The target is a thioredoxin-dependent peroxiredoxin from Verrucomicrobiota.

Target sequence: MKLRTAFALVSFLTMALFSFAQPLSVGADAPVVTGTTETGDALSLGDVYARQPYTLVYFYPKADTPGCTAQGCSLRDAYEELLDKGVAIIGVSADKPAAQAKFKEKYNLPFTLIADADKQVIKAFGVPLMFGVAKRSAFLIKDGKIVWADHSASTSRQAEDVLKVLAAQ

Starting nanobody (VHH), numbered sequentially along the chain: QVQLQESGGGLVQAGGSLRLSCAASGTTLSTYITGWYRQAPGKERELVAGIDRGGSTYYADSVKSRFTISRDNAKNTVYLQMNSLKPEDTAVYYCAAVTWGYDFDDYWGQGTQVTVSS

Computed backbone of the complex, before any changes:
Amino acid sequence: MKLRTAFALVSFLTMALFSFAQPLSVGADAPVVTGTTETGDALSLGDVYARQPYTLVYFYPKADTPGCTAQGCSLRDAYEELLDKGVAIIGVSADKPAAQAKFKEKYNLPFTLIADADKQVIKAFGVPLMFGVAKRSAFLIKDGKIVWADHSASTSRQAEDVLKVLAAQ
Amino acid sequence: QVQLQESGGGLVQAGGSLRLSCAASGTTLSTYITGWYRQAPGKERELVAGIDRGGSTYYADSVKSRFTISRDNAKNTVYLQMNSLKPEDTAVYYCAAVTWGYDFDDYWGQGTQVTVSS
Repeated sequence: MKLRTAFALVSFLTMALFSFAQPLSVGADAPVVTGTTETGDALSLGDVYARQPYTLVYFYPKADTPGCTAQGCSLRDAYEELLDKGVAIIGVSADKPAAQAKFKEKYNLPFTLIADADKQVIKAFGVPLMFGVAKRSAFLIKDGKIVWADHSASTSRQAEDVLKVLAAQ
Repeated sequence: QVQLQESGGGLVQAGGSLRLSCAASGTTLSTYITGWYRQAPGKERELVAGIDRGGSTYYADSVKSRFTISRDNAKNTVYLQMNSLKPEDTAVYYCAAVTWGYDFDDYWGQGTQVTVSS
């Protein structure tokens, strides 16, 4: 009787251990991974973190779709203010370099887009990936650590959200 | 409340066929990318097949030519026809759906067991 109860508990724990990836939270080390830019070049995220006091790494489902465009344009429109506050910006999706490059050019996005077709950056941040699309998410990094995370990031208000977080730092 | 309900799993001999169904309620499934994941014991959940909003389909390499995904919009149901089943196809199969616009919505079924005996 006790042995069957223990067996049932082990079965439940085993099922729970194979659940989905967990997005990184505040206090986690920012991943030091290399991504492929919209031009096809390698970019070490560790090098980006070292360039500015803050790095915003944001994730979106698919280039050149309405919500993803609103999110990118929000950050574009606030780009000079964010840069003045010491924030580098990297956008990430599972699109290939050509699609990211077209998206960046079409909407005049002034920051690097990672074409994460091999999903290395997406997985390193623990961002949920379903059917080749990443969940909309945003991470603010300072001193190699995540200081803010939004696992359901906004679209047209993305820059406003980041500026509010910076004001509270 | 959106719900996804799988059916059609079970035990089958190698070389056999099964048809999985995923019926949705609380939403219109054709507005989602919908499909199937599977998880074998001790392995990570992996993509099996998907069908996008426009009806274009895609498959994991391990199941190409053997599995067919389809959607019946009138029944709000997605199907996975699994032919030429192998013991390696043994897993819990999950129906899943994702959409985005301004909101990112994702849903998962409870899973249905498929066991392929040799």

All structures and effects on binding described here are computed predictions, not laboratory measurements.

## Candidate 1

I33->W, in CDR1, is predicted to weaken binding greatly. In the starting design, binder I33 rests against F131 in a target loop, whereas the tryptophan variant cannot be placed on the target with confidence. The indole is probably too bulky for the space beside this aromatic ring. The starting design remains the incumbent.

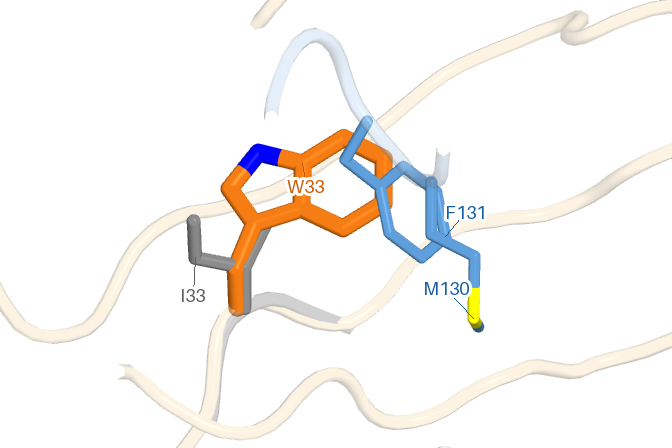
I33->W overlaid on the incumbent's pose near target M130 and F131, with the old side chain gray, the new one orange and target residues blue. Throughout, dashed lines are the polar contacts of just the one model drawn; the description keeps to bonds found in a majority of the models.

## Candidate 2

The more conservative I33->L is predicted to weaken binding. The defined contact with target F131 again gives way to an uncertain complex. Leucine matches isoleucine in size and hydrophobicity but branches one carbon farther from the backbone, which suggests that shape matters here as well as bulk. I33 is retained.

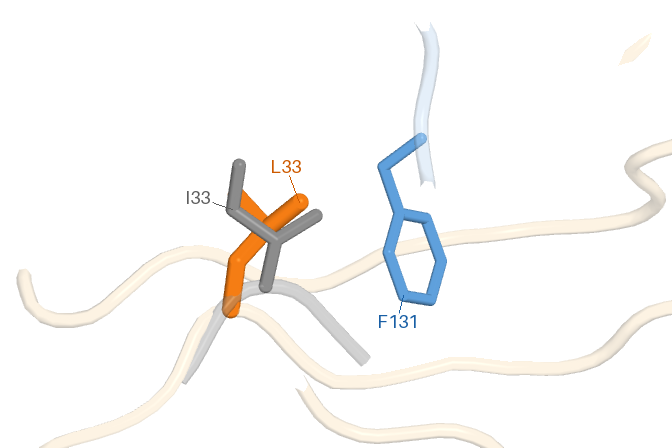
I33->L beside target F131.

## Candidate 3

W100->Y, in CDR3, is predicted to strengthen binding. The tryptophan lies against target P61, K62 and V133 and forms a hydrogen bond with T65. Tyrosine keeps that packing and meets T65 without the hydrogen bond. Elsewhere, binder A96 gains contact with target M130, while binder Y102 reaches target A70 and hydrogen-bonds to T155. The smaller ring may let CDR3 settle more closely while still offering a flat face. This candidate becomes the incumbent.

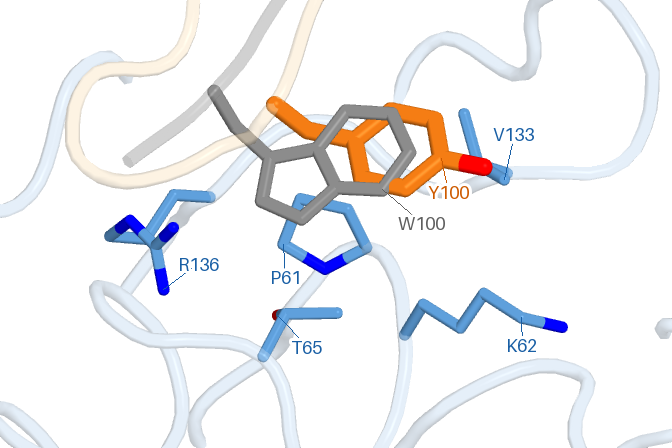
W100->Y with target P61, K62, T65, V133 and R136.

## Candidate 4

A97->F, near the start of CDR3, is predicted to weaken binding sharply. The alanine only grazes target M130 and F131, and with phenylalanine no reliable arrangement of the complex emerges. Light contact need not mean there is room to fill: the ring may crowd the interface or distort the base of the loop. The mutation is dropped.

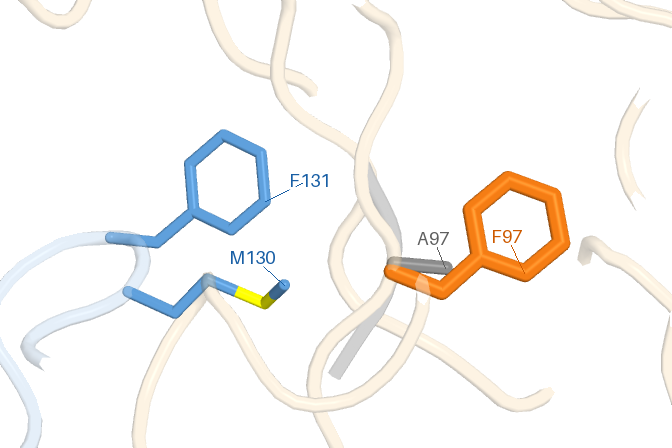
A97->F overlaid on the incumbent's pose, with target M130 and F131.

## Candidate 5

The combination I33->K + G101->R is predicted to weaken binding greatly. In the incumbent, I33 contacts target F131, and G101 in CDR3 shares a main-chain hydrogen bond with target G67. The variant has no dependable binding geometry. Lysine would bring a charge into a nonpolar contact, and arginine could crowd the loop, but their effects cannot be separated. Neither is kept.

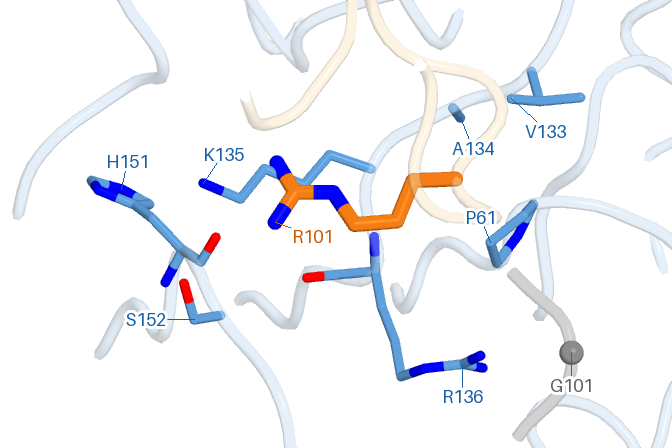
G101->R overlaid on the incumbent's pose, with target P61, V133, A134, K135, R136, H151 and S152.

## Candidate 6

A96->Y + G101->I, both in CDR3, is predicted to weaken binding severely. Binder A96 sits against target M130 and F131, while G101 makes the backbone bond to target G67. After mutation, the nanobody's placement is uncertain. Tyrosine may overfill a space suited to a methyl group, or isoleucine may restrict the loop backbone, and this pair does not distinguish the two. The incumbent stands.

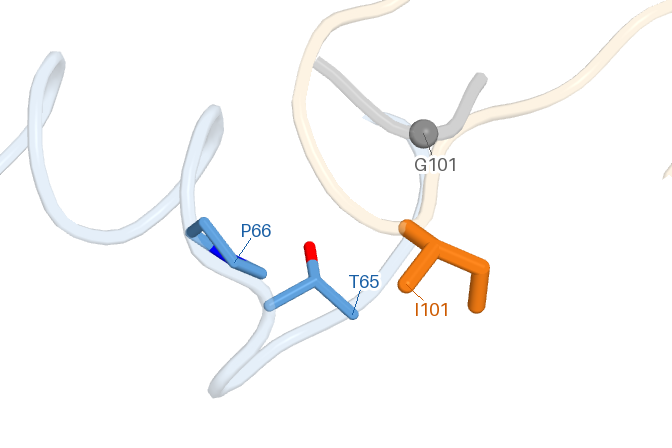
G101->I near target T65 and P66.

## Candidate 7

F104->W, in CDR3, is predicted to strengthen binding. Phenylalanine contacts target P61, A134 and K135, and tryptophan retains these while extending to M130 and V133. Binder A96 loses target M130, binder Y102 loses target A70, and the backbone bond from binder G101 to target G67 disappears. Broader coverage of the hydrophobic loop by the indole appears to outweigh these losses. The new incumbent carries Y100 and W104.

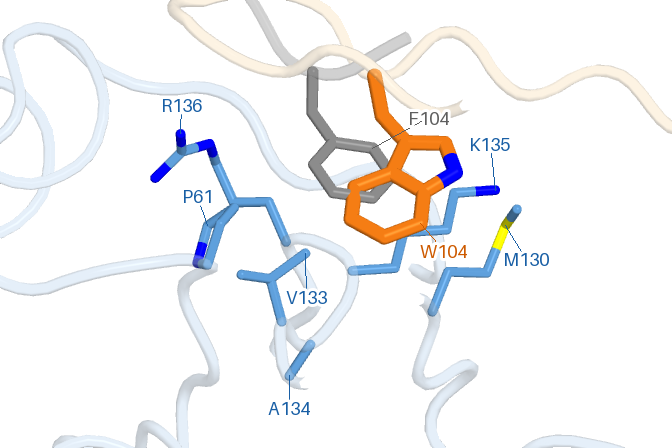
F104->W with target P61, M130, V133, A134, K135 and R136.

## Candidate 8

V98->I, also in CDR3, is predicted to weaken binding. Both side chains lie against target M130 and F131, and the variant even restores the backbone bond between binder G101 and target G67. The contacts therefore do not explain the result, although the added carbon may fit poorly in a confined space. V98 stays.

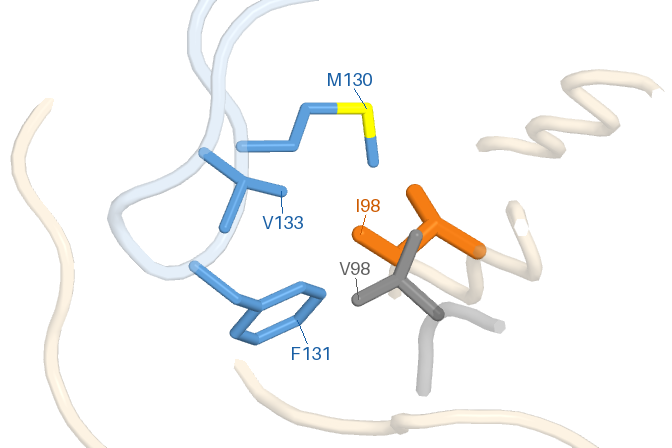
V98->I beside target M130, F131 and V133.

## Candidate 9

With Y58->F, in CDR2, predicted binding is essentially unchanged. Either ring rests on target F131, and binder Y102 gains packing against target T155 without evident benefit. The hydroxyl of Y58 thus seems to contribute little. The mutation is not carried forward.

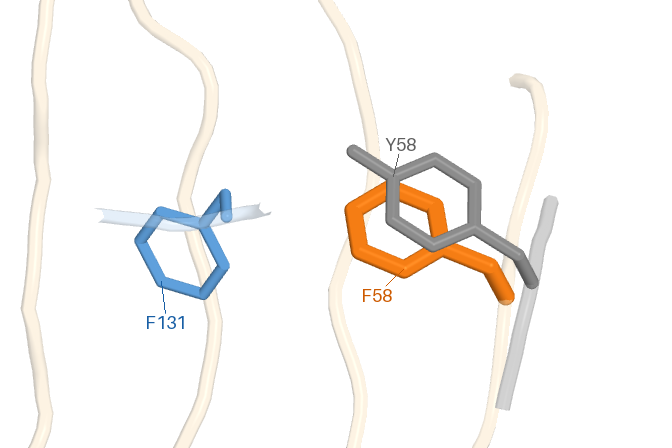
Y58->F beside target F131.

## Candidate 10

The pair Y58->D + Y102->D is predicted to strengthen binding. Binder Y58 had leaned on target F131, while Y102 in CDR3 only brushed target T155. Neither aspartate makes a persistent contact with the target, so direct interactions do not account for the gain. Added negative charge might complement a site bearing target K62, K135 and R136, but this is conjecture, and neither mutation can be credited alone. Both join Y100 and W104 in the incumbent.

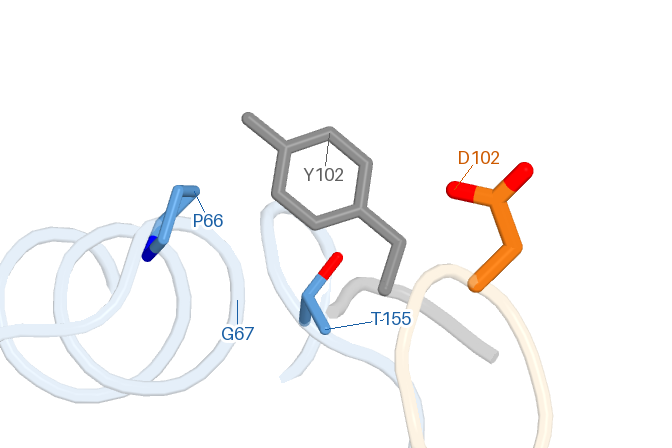
Y102->D with target P66, G67 and T155.

## Candidate 11

G101->Y leaves predicted binding about where it was. The glycine now makes only marginal contact with target R136, and tyrosine makes a similarly faint one with P66. Binder framework residue Y94 also picks up target F18. Position 101 can apparently accept a large side chain in this background, which cautions against blaming the outcomes of candidates 5 and 6 simply on the loss of glycine. The incumbent keeps G101.

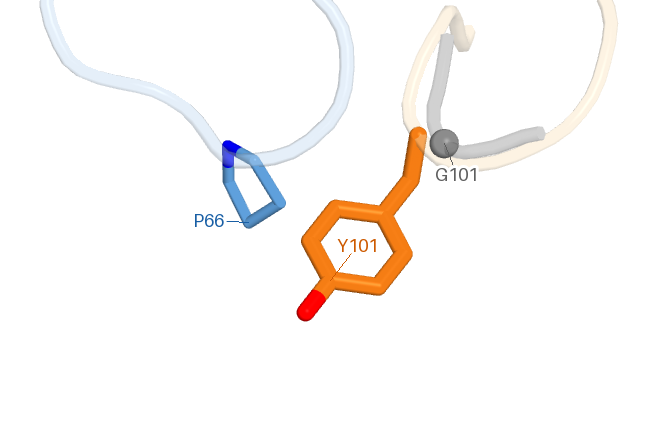
G101->Y near target P66.

## Candidate 12

I33->P + D106->I, spanning CDR1 and CDR3, is predicted to weaken binding greatly. Binder I33 by now contacts target F131 and V133, whereas proline reaches only F131. Position 106 touches target M130 with either side chain. The nanobody shifts, bringing its Y37 against target M130, while its W104 gains target P128 and loses V133. Proline may disturb the backbone, or isoleucine may reseat CDR3, but neither is tested alone. Both are discarded.

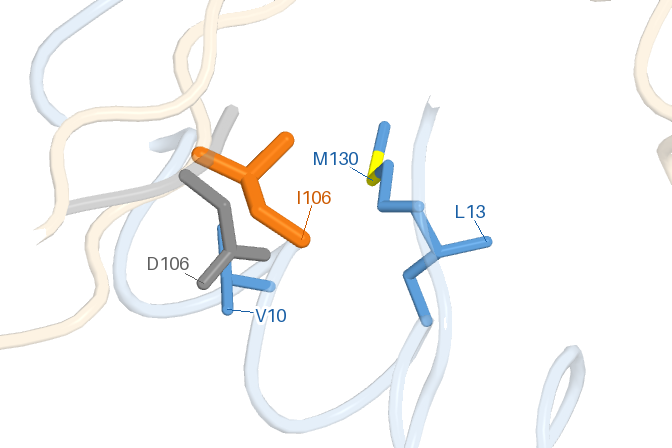
D106->I with target V10, L13 and M130.

## Candidate 13

Y100->L is predicted to weaken binding. Leucine meets target P61 and V133 just as tyrosine does, so the contact partners offer no explanation. Taken with candidate 3, the result suggests that a single flat ring fits better than either a branched aliphatic chain or the larger indole, perhaps by lying closely against the proline. Y100 is retained.

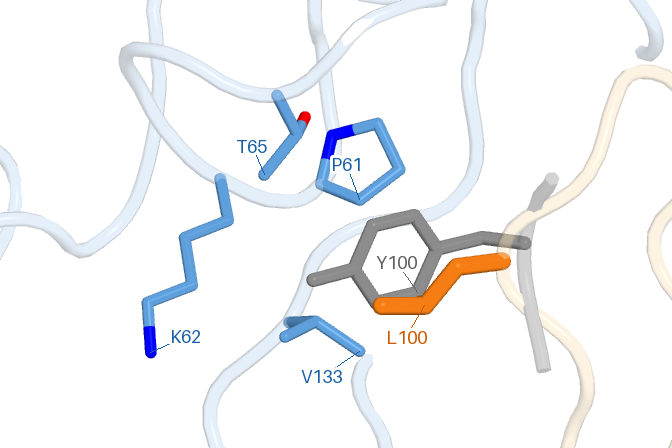
Y100->L with target P61, K62, T65 and V133.

## Candidate 14

D105->T, in CDR3, has no appreciable effect on predicted binding. Neither residue engages the target consistently. Although the nanobody changes position in the model, the charge on this side chain appears to matter little. The incumbent is unchanged.

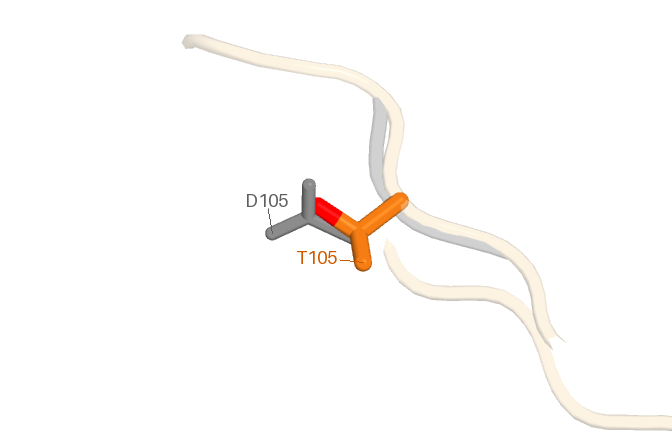
D105->T, with no target residue near enough to be drawn.

## Candidate 15

I33->A is predicted to weaken binding. Alanine still touches target F131 but no longer reaches V133. With tryptophan and leucine also disfavored in the starting background, the likely preference is for both the reach and the branching pattern of isoleucine. I33 remains in the incumbent.

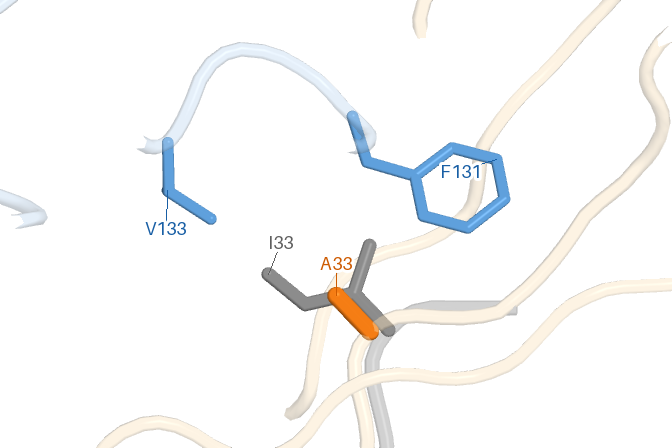
I33->A beside target F131 and V133.

## Candidate 16

V98->F + W104->F is predicted to weaken binding sharply. In the incumbent, V98 contacts target M130, and W104 covers target M130, V133, A134 and K135. The variant yields no trustworthy placement. It reverses the favorable mutation of candidate 7 and enlarges a position where even isoleucine is disfavored, so both changes plausibly contribute, in unknown proportions. Neither is adopted.

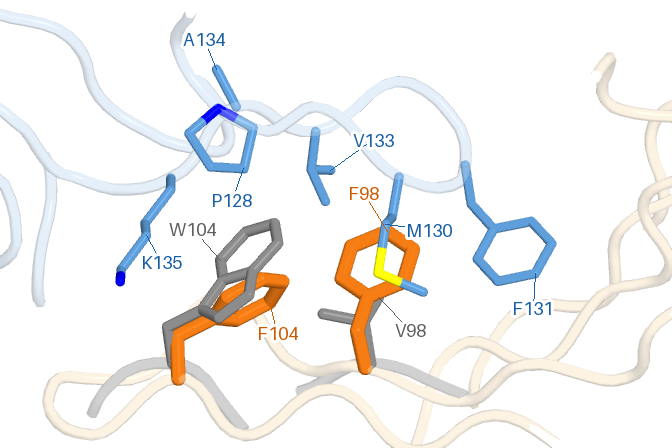
V98->F + W104->F overlaid on the incumbent's pose, with target P128, M130, F131, V133, A134 and K135.

## Final design and target preferences

The best design is candidate 10, which carries Y58->D + W100->Y + Y102->D + F104->W. It is predicted to bind far more strongly than the starting nanobody, and its interface is modelled with confidence.

Final sequence: QVQLQESGGGLVQAGGSLRLSCAASGTTLSTYITGWYRQAPGKERELVAGIDRGGSTDYADSVKSRFTISRDNAKNTVYLQMNSLKPEDTAVYYCAAVTYGDDWDDYWGQGTQVTVSS

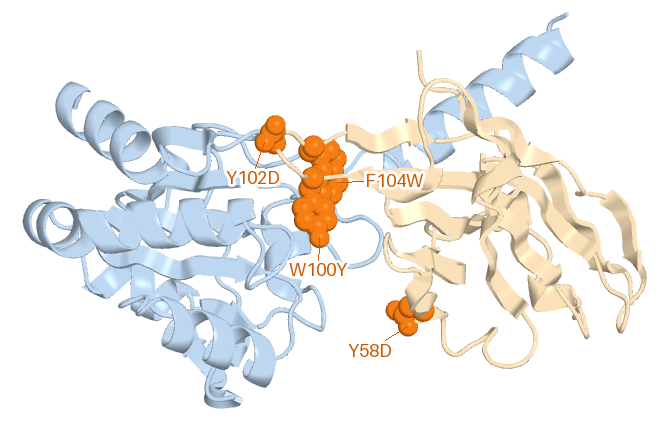
The whole final complex, with the target pale blue, the binder pale orange and side chains that differ from the start shown as orange spheres.

The predictions favor a closely fitted, largely nonpolar surface around the target loop from M130 to K135, extending to P61. Target F131 is held by binder I33, Y37, L47 and A96, with framework Y37 also hydrogen-bonding to its backbone. Target M130 is met by binder V98, W104, D106 and W108. The framework residues Y37, L47 and W108 are never varied, so their importance is inferred from contacts alone.

The preferred side chains are specific to each binder position: isoleucine at 33 to span target F131 and V133, compact valine at 98, tyrosine at 100 against target P61 and V133, and a broad tryptophan at 104 across the loop. Aspartates at 58 and 102 are favored as a pair despite lacking stable contacts, while tyrosine at 101 and threonine at 105 are tolerated without gain.

The predictions argue against enlarging, shortening or reshaping I33, replacing Y100 with leucine, and adding bulk at A97 or V98. The same caution probably applies to A96, although it is changed only in a pair. Large aromatic side chains are favored at 100 and 104, where they can spread over the target's loops, and small ones at the base of CDR3, where space beside target M130 and F131 appears limited.